User: The target is a PilZ domain-containing protein from Gammaproteobacteria.

Target sequence: MKDQRQFLRKALHCTVSIFDENQKSVGVMADYSDTGIMIASYQAIAVNQTFHFSMIDLPGNSGTKRSGRIEVQSAWCDKINTTQFGTGFRLLKADDSAKQMFQSYDAAQ

Starting nanobody, numbered sequentially along the chain: DVQLQASGGGSVQAGGSLRLSCVASQNIDRFVGLGWYRQVPGSQRERVALISAILIKYAGSVEGRFTISRDNAKNSIYLQMNNLKPEDSAVYYCRADLRRDYWGQGTQVTVSS

Computed backbone of the complex, before any changes:
């Protein structure tokens, strides 16, 4: 019998920047899964709140940034090192662009 | 760290019911997601049911027959499995999505025709 556990939280191979509805930088996506994302930020994020974020990346040298919109709910926020907080979010909705971005991250695994 | 203890598996005839339980070692309010997955030998684990604070999803093959629920006071999730079929036979694992993936040790479900 093999005792291999499946790892469903996955790292990113490119920088994915997160912005709020006012186009203010929130942080960077640190990892993702089929249920949610984690964002690393320099400011604590209130938990049990719903946010509408934009994901922005530049996947290679295409000359065009990709942008996708997501609706998320914060579940936890803790310090992850001396300067940063990690916040786990439940992924509620993703527009078509964000879905394509997530699909490309899966393919790069 | 989070520890998960799954229980409630067993053998049942087709058409029967079972209720799986999974107890977490800490408060489940902060979890990004909780769910049940199943695996037959030689295959990857497949998602059966997912629950979070605001949504519930099921695999198409179990929708209408299985119900996931949570009890925050007991740090537990459950999977009520009705109208069981032989193809539901598998090891069932609970999963917690928090900072990383946490898995229970599994509980065997065997459905005989």
């Amino acid at each position: 019998m093999k005792d291999q556990r499946q790892f469903l939280r996955k790292a990113l191979h490119c920088t994915v920047s997160i912005f709020d509805e006012n186009q203010k930088s929130v942080g960077v996506m640190a990892d993702y899964s089929d249920t949610g994302i984690m964002i690393a930020s320099y400011q604590a994020i209130a938990v049990n709140q719903t946010f509408h974020f934009s994901m922005i990346d530049l996947p290679g040298n295409s000359g065009t940034k990709r942008s996708g919109r997501i609706e998320v709910q914060s579940a936890w926020c803790d310090k992850i090192n001396t300067t940063q907080f990690g916040t786990g979010f439940r992924l509620l909705k993703a527009d078509d662009s964000a879905k394509q971005m997530f699909q490309s991250y899966d393919a790069a695994q | 760290d989070v520890q998960l203890q799954a229980s409630g598996g067993g053998s049942v005839q087709a058409g029967g019911s079972l209720r799986l339980s999974c107890v977490a070692s800490q408060n489940i309010d902060r979890f990004v997601g909780l769910g049940w997955y199943r695996q037959v030998p030689g295959s990857q684990r497949e998602r059966v049911a997912l629950i979070s604070a605001i949504l519930i999803k099921y695999a198409g093959s179990v929708e209408g027959r299985f119900t996931i629920s949570r009890d925050n006071a007991k740090n537990s999730i459950y999977l009520q499995m009705n109208n069981l079929k032989p193809e539901d036979s598998a090891v069932y694992y609970c999963r917690a999505d928090l900072r990383r993936d946490y898995w229970g040790q599994g509980t065997q479900v065997t459905v005989s025709s």

Reply: Every structure and binding effect described here is computed rather than measured.

User: The first round is K57Y, in the binder's CDR2. What happens?

Reply: By the model, the variant is much less likely to bind, so the starting design remains the incumbent. Lys57 has no lasting contact with the target, yet tyrosine here leaves no reliable binding pose. The contacts do not explain the loss.

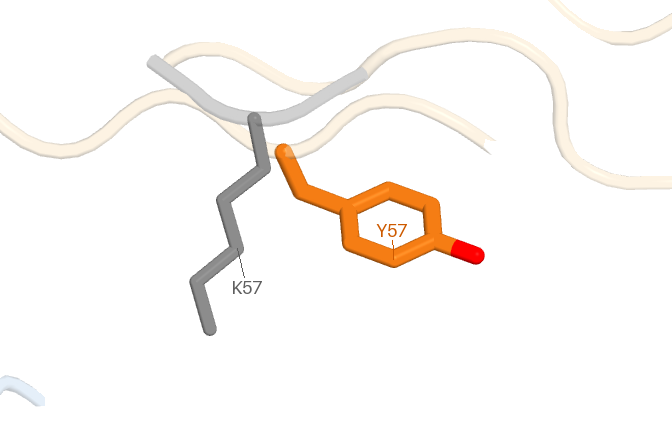
K57Y, with the old side chain gray and the new one orange; target residues, blue in these close-ups, are too distant to appear. These views use one predicted model apiece and draw its polar contacts as dashes; the discussion ignores those that don't recur across predictions.

User: What about L50A, also in CDR2?

Reply: Predicted binding becomes less likely. The binder's Leu50 rests against the target's Thr35, and with alanine the complex cannot be placed with confidence. A lone methyl group is probably too short to preserve that packing.

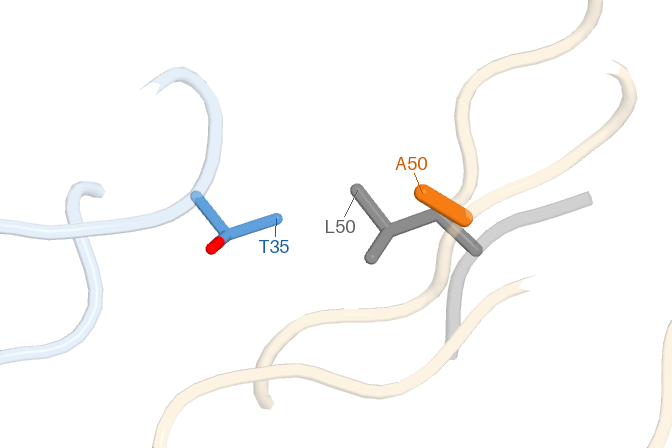
L50A beside the target's Thr35.

User: How does F31N in CDR1 fare?

Reply: The model makes it far less likely to bind and finds no dependable pose. Phe31 hydrogen-bonds to the target's Arg90 through its backbone, which asparagine could also do. The ring may therefore matter indirectly, by holding CDR1 in shape.

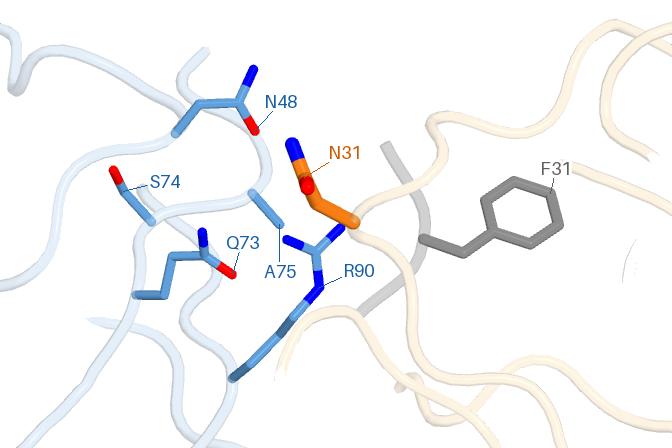
F31N overlaid on the incumbent's pose, near the target's Asn48, Ala75 and Arg90.

User: And D101T, in CDR3?

Reply: The computed chance of binding falls sharply. The binder's Asp101 lies against the target's Leu8 and Arg9 and hydrogen-bonds to their backbone. Threonine gives no trustworthy pose, perhaps because its hydroxyl cannot reproduce the bonding of a carboxylate.

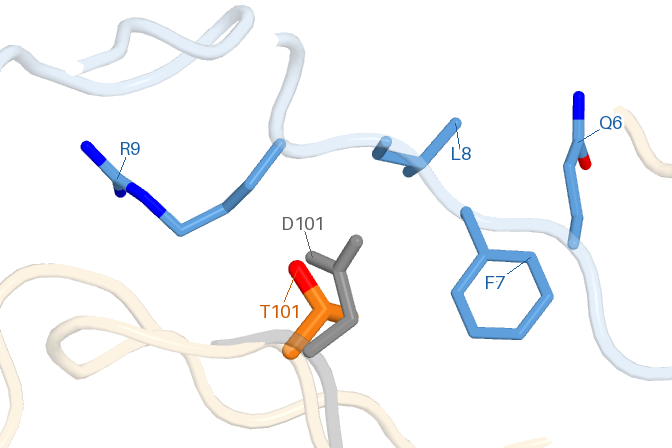
D101T overlaid on the incumbent's pose, with target residues Gln6 to Arg9.

User: What does D101E do?

Reply: This too is much less likely to bind in the model, with no settled pose. Glutamate keeps the negative charge but adds a methylene. That suggests the bonds to the target's Leu8 and Arg9 backbone depend on reach as well as charge.

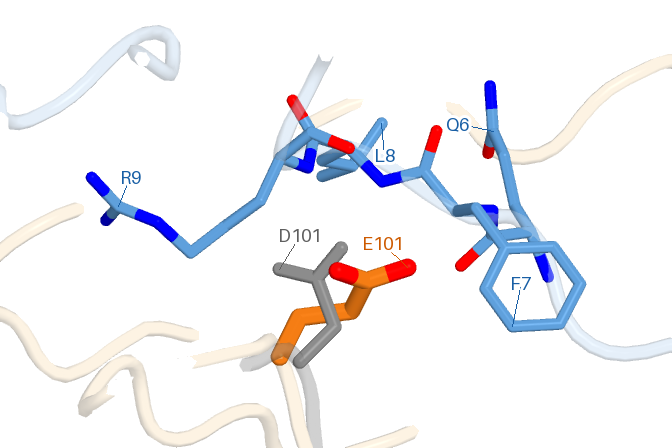
D101E overlaid on the incumbent's pose, with target residues Gln6 to Arg9.

User: What comes of R30D, in CDR1?

Reply: Binding is predicted to be far less likely. The binder's Arg30 lies on the target's Trp76 and forms a salt bridge with its Asp78. Aspartate is short and would bring a like charge toward Asp78, which may be why no convincing pose emerges.

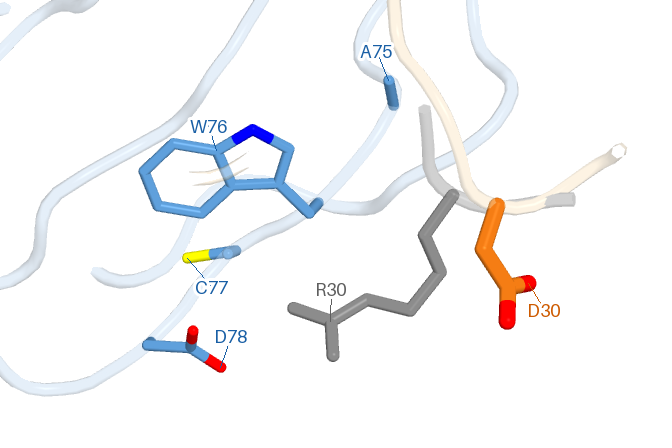
R30D near the target's Trp76 and Asp78.

User: Next is L98F, in CDR3.

Reply: The model finds this variant much more likely to bind, and it becomes the incumbent. Both leucine and phenylalanine pack against the target's Trp76. The partner is unchanged, so the gain plausibly comes from a broad aromatic ring fitting the indole better than a branched chain does.

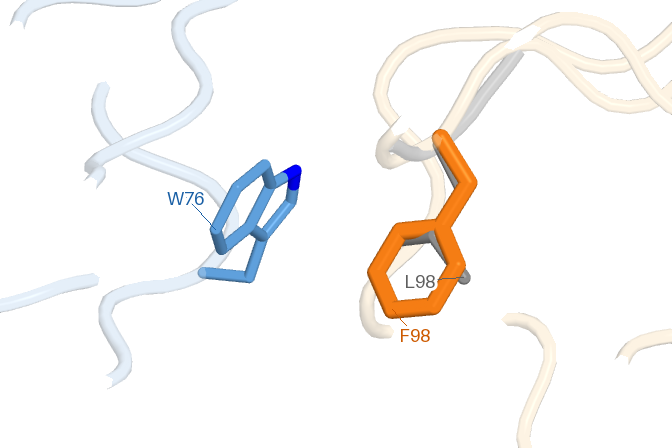
L98F beside the target's Trp76.

User: With Phe98 in place, what does D101Y do?

Reply: It is less likely to bind than the incumbent, by the model. Tyrosine spreads over the target's Phe7, Leu8, Arg9 and Ser33 and hydrogen-bonds to its Asp34, while the binder's Arg45 and Trp103 also reach Phe7. But the bond to the target's Arg9 backbone goes, and the binder's Arg95 leaves Leu8. Wider contact apparently does not repay those losses.

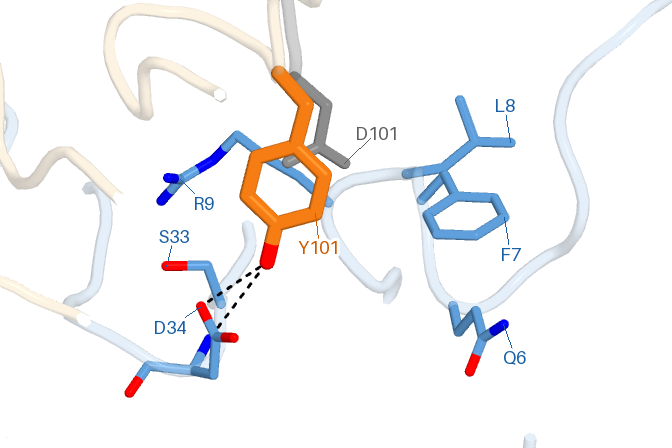
D101Y among the target's Phe7, Leu8, Arg9, Ser33 and Asp34.

User: How about R30Y?

Reply: The modelled likelihood of binding drops steeply, and no reliable pose remains. Tyrosine could in principle stack on the target's Trp76, but it cannot form arginine's salt bridge with Asp78, and its rigid ring may fit poorly.

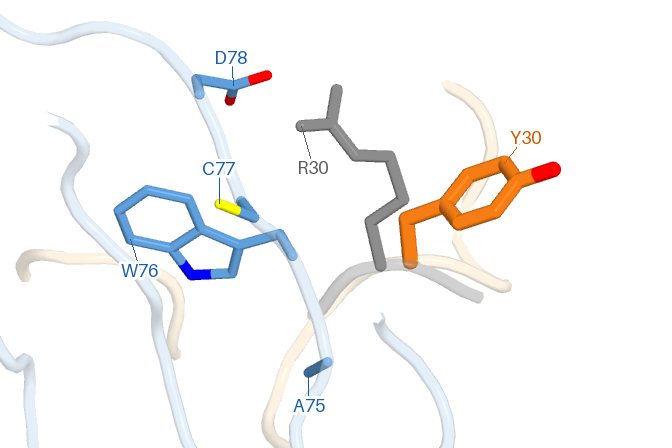
R30Y overlaid on the incumbent's pose, near the target's Trp76 and Asp78.

User: What is the result of V32L, in CDR1?

Reply: The model rates it less likely to bind than the incumbent. The binder's Val32 nestles against the target's Thr35, Gly88, Phe89 and Arg90, whereas leucine touches only Gly36 and Phe89. The salt bridge from the binder's Arg30 to Asp78 also breaks, so in this design the longer side chain may displace the loop.

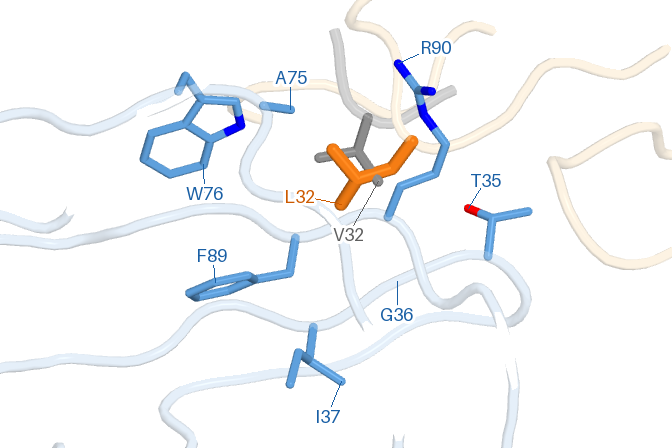
V32L near the target's Thr35, Gly36, Phe89 and Arg90.

User: And F98H?

Reply: Binding becomes much less likely in the prediction. Histidine still meets the target's Trp76, but the interface shifts. The binder's Tyr37 and Arg95 pick up the target's Phe7 and its Ala53 picks up Arg90, while Arg95 loses Leu8 and Arg30 loses its bridge to Asp78. A smaller, more polar ring seems a poor substitute against the indole.

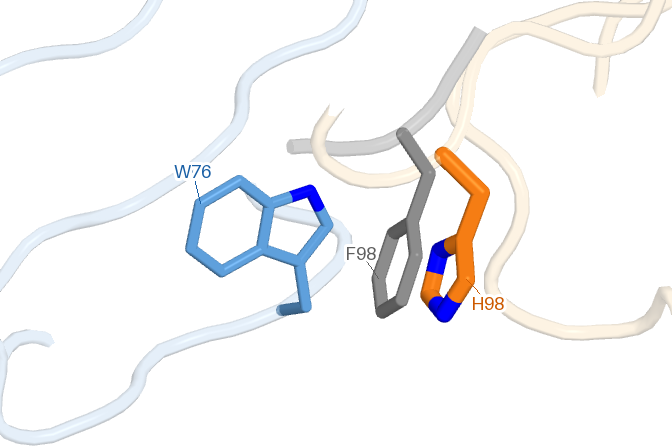
F98H beside the target's Trp76.

User: What happens with R30P?

Reply: By the model, it is far less likely to bind, and its placement is uncertain. Proline has neither the length to lie along the target's Trp76 nor a charge for Asp78, and it may also constrain the CDR1 backbone.

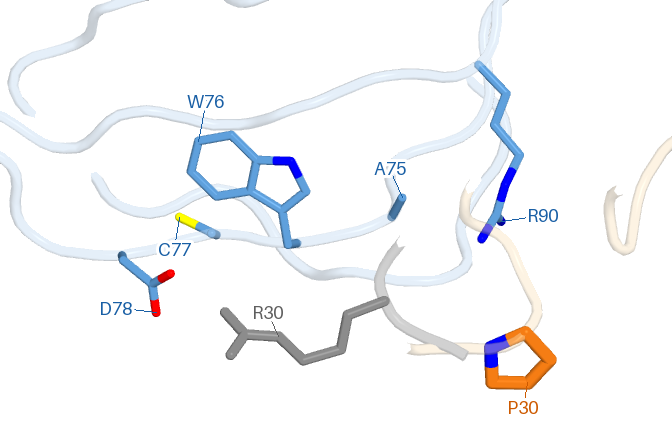
R30P overlaid on the incumbent's pose, near the target's Trp76, Asp78 and Arg90.

User: And R30L?

Reply: This replacement lowers the predicted chance of binding. Leucine only grazes the target's Ala75, Trp76 and Arg90, giving up arginine's packing and salt bridge. Elsewhere, the binder's Arg99 gains a backbone hydrogen bond to the target's Arg9, and its Asp97 eases away from the like-charged Asp34, but these apparently fail to compensate.

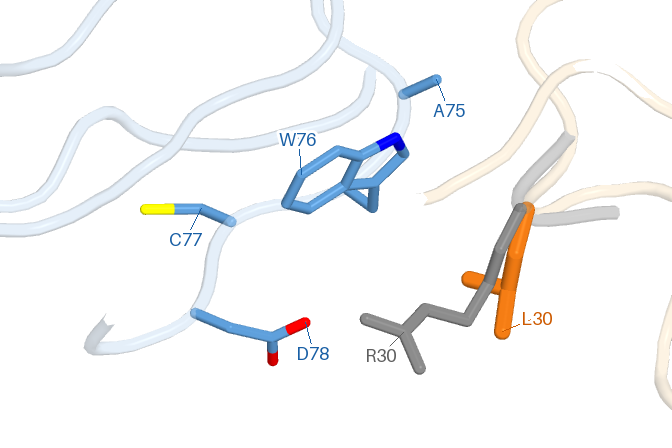
R30L near the target's Ala75, Trp76 and Asp78.

User: How does D101S turn out?

Reply: The variant is much less likely to bind, according to the model, and lacks a credible pose. Serine is small and neutral, so it probably replaces neither aspartate's packing on the target's Leu8 and Arg9 nor its bond to the Arg9 backbone.

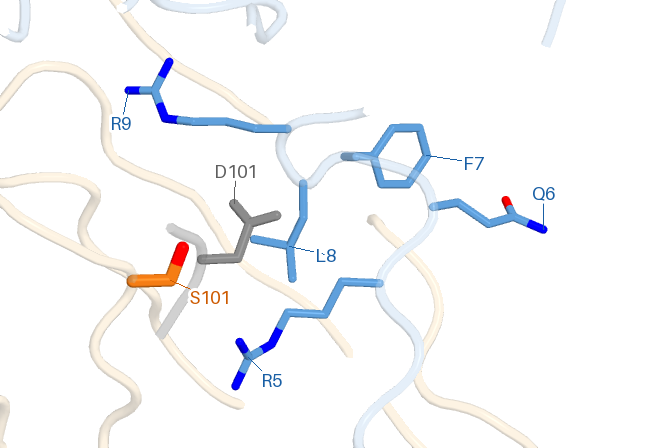
D101S with target residues Arg5 to Arg9.

User: What about V32F?

Reply: The model gives it a far lower chance of binding. Phenylalanine keeps valine's partners and adds the target's Arg9, Gly36 and Ala75, and new contacts form nearby with Thr35, Arg90 and Leu91. However, the binder's Arg30 and Arg95 lose their salt bridges to the target's Asp78 and Asp34, respectively. The ring may be bulky enough to pry those pairs apart.

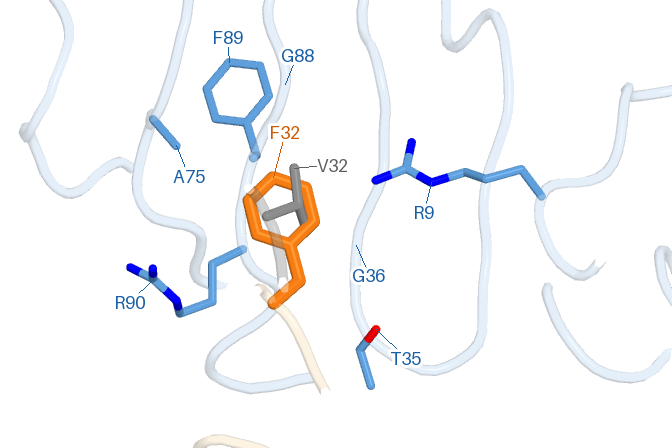
V32F among the target's Arg9, Thr35, Gly36, Ala75, Phe89 and Arg90.

User: What does R30K give?

Reply: It is less likely to bind, by the model. Lysine keeps the positive charge but merely brushes the target's Ala75, Trp76 and Arg90, with no bridge to Asp78. Arginine's longer reach and flat guanidinium group seem to matter beyond charge alone.

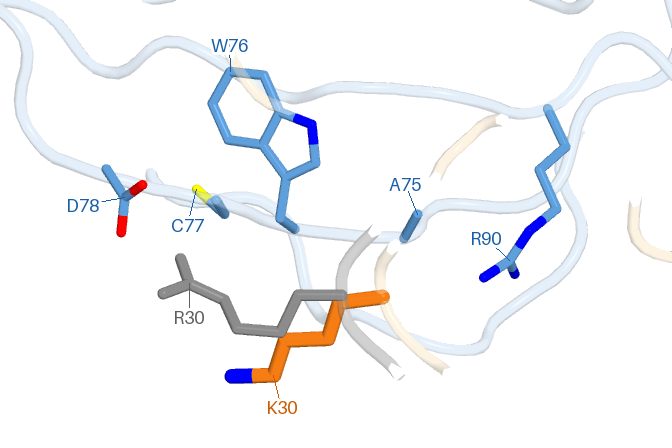
R30K near the target's Ala75, Trp76, Asp78 and Arg90.

User: And L55E, in CDR2?

Reply: The prediction makes this one more likely to bind, so the incumbent now carries L55E+L98F. Neither leucine nor glutamate holds a steady contact with the target. Around them, the binder's Ser52 gains packing on the target's Thr35 and its Ala53 on Arg90, while its Val32 lets go of Gly88. The benefit looks indirect, perhaps from CDR2 settling differently.

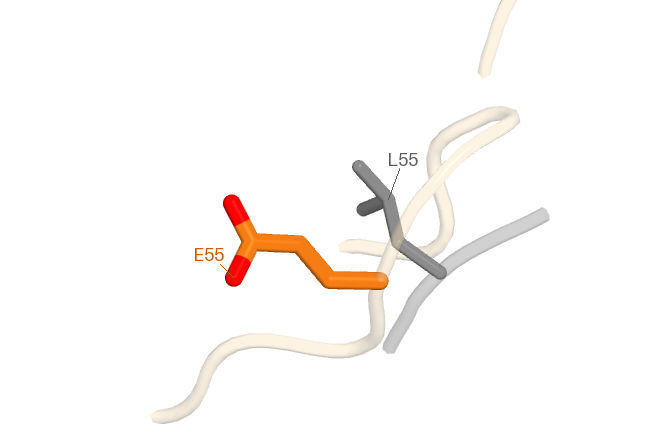
L55E with the earlier binder overlaid on the new pose, and no target residue near enough to show.

User: On that design, what does D101I do?

Reply: Computed binding is less likely than for the incumbent. Isoleucine retains packing on the target's Leu8, but its side chain cannot hydrogen-bond to the Leu8 and Arg9 backbone. The binder's Asp97 also loses its salt bridge to the target's Arg9 and its hydrogen bond to Ser33, suggesting that Asp101 helps organize this polar network.

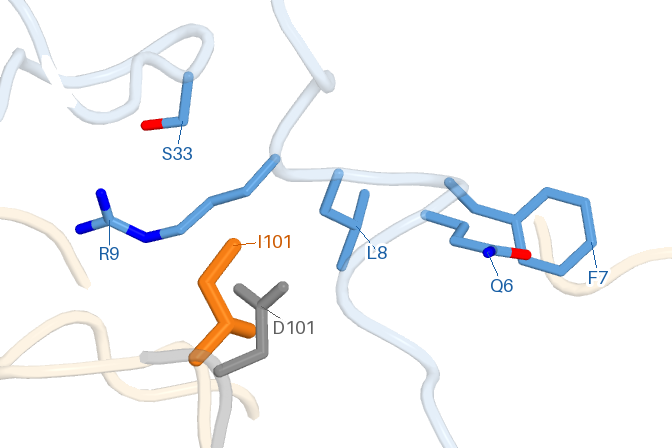
D101I near the target's Leu8, Arg9 and Ser33.

User: What about V32L, this time alongside L55E+L98F?

Reply: Here the model finds it more likely to bind, and it becomes the incumbent. Leucine keeps the target's Phe89 and gives up valine's contacts with Thr35 and Arg90, while the binder's Arg30 gains packing on Ala75.

The same replacement lost before L55E was present, so its effect depends on context. Possibly the binder's Ser52 and Ala53, now covering the target's Thr35 and Arg90, make valine's contacts there dispensable.

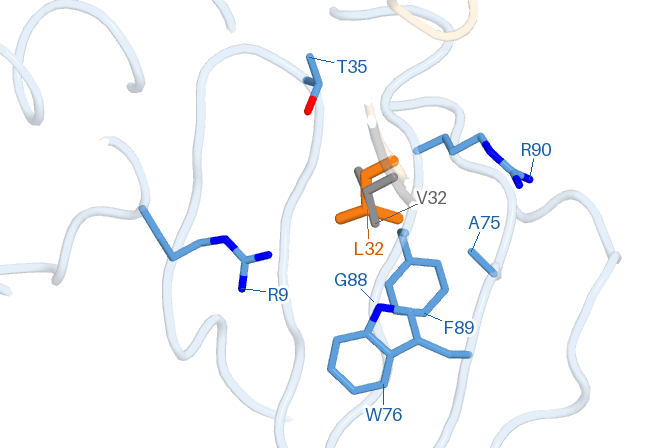
V32L near the target's Thr35, Ala75, Phe89 and Arg90.

User: Which design is best overall?

Reply: It is V32L+L55E+L98F, which has a confidently modelled interface and is predicted to be much more likely to bind than the start.

Its sequence: DVQLQASGGGSVQAGGSLRLSCVASQNIDRFLGLGWYRQVPGSQRERVALISAIEIKYAGSVEGRFTISRDNAKNSIYLQMNNLKPEDSAVYYCRADFRRDYWGQGTQVTVSS

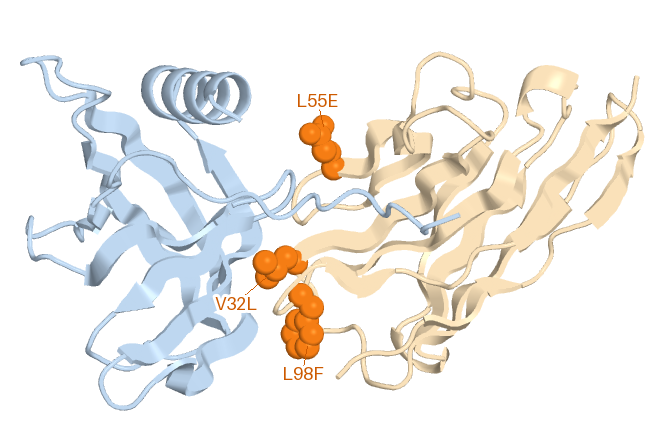
The final complex, with the target pale blue, the binder pale orange and side chains that differ from the start as orange spheres.

User: What does this target want from a binder?

Reply: The predictions favor a hydrophobic aromatic ring against the target's Trp76, with phenylalanine at binder position 98 ahead of leucine and histidine. They also favor aspartate at 101, bonding to the target's Arg9 backbone and packing on Leu8. Every alternative tried there does worse, including glutamate.

In CDR1, they favor arginine at 30 and phenylalanine at 31, whose backbone joins that of Asp29 in bonding to the target's Arg90. Arg30 beats each replacement tried, although in the final complex it packs on the target's Ala75 and the binder's Arg99 supplies the bridge to Asp78. Position 32 suits a medium aliphatic side chain against the target's Phe89, with leucine preferred only once Glu55 is present.

In CDR2, Leu50 and Ser52 cover the target's Thr35, Ala53 meets Arg90, and Ile54 meets Leu92. The binder's Arg47 and Arg95 pair with the target's Asp34, its Asp97 pairs with Arg9, and its Tyr37 and Trp103 pack on Leu8. Of these, only Leu50 is tested by a replacement.

The predictions argue against shrinking position 50 to alanine, putting phenylalanine at 32, or adding contact at the expense of salt bridges and backbone hydrogen bonds. They also caution against treating residues with no steady target contact as free to change, since Glu55 helps and Tyr57 hurts considerably.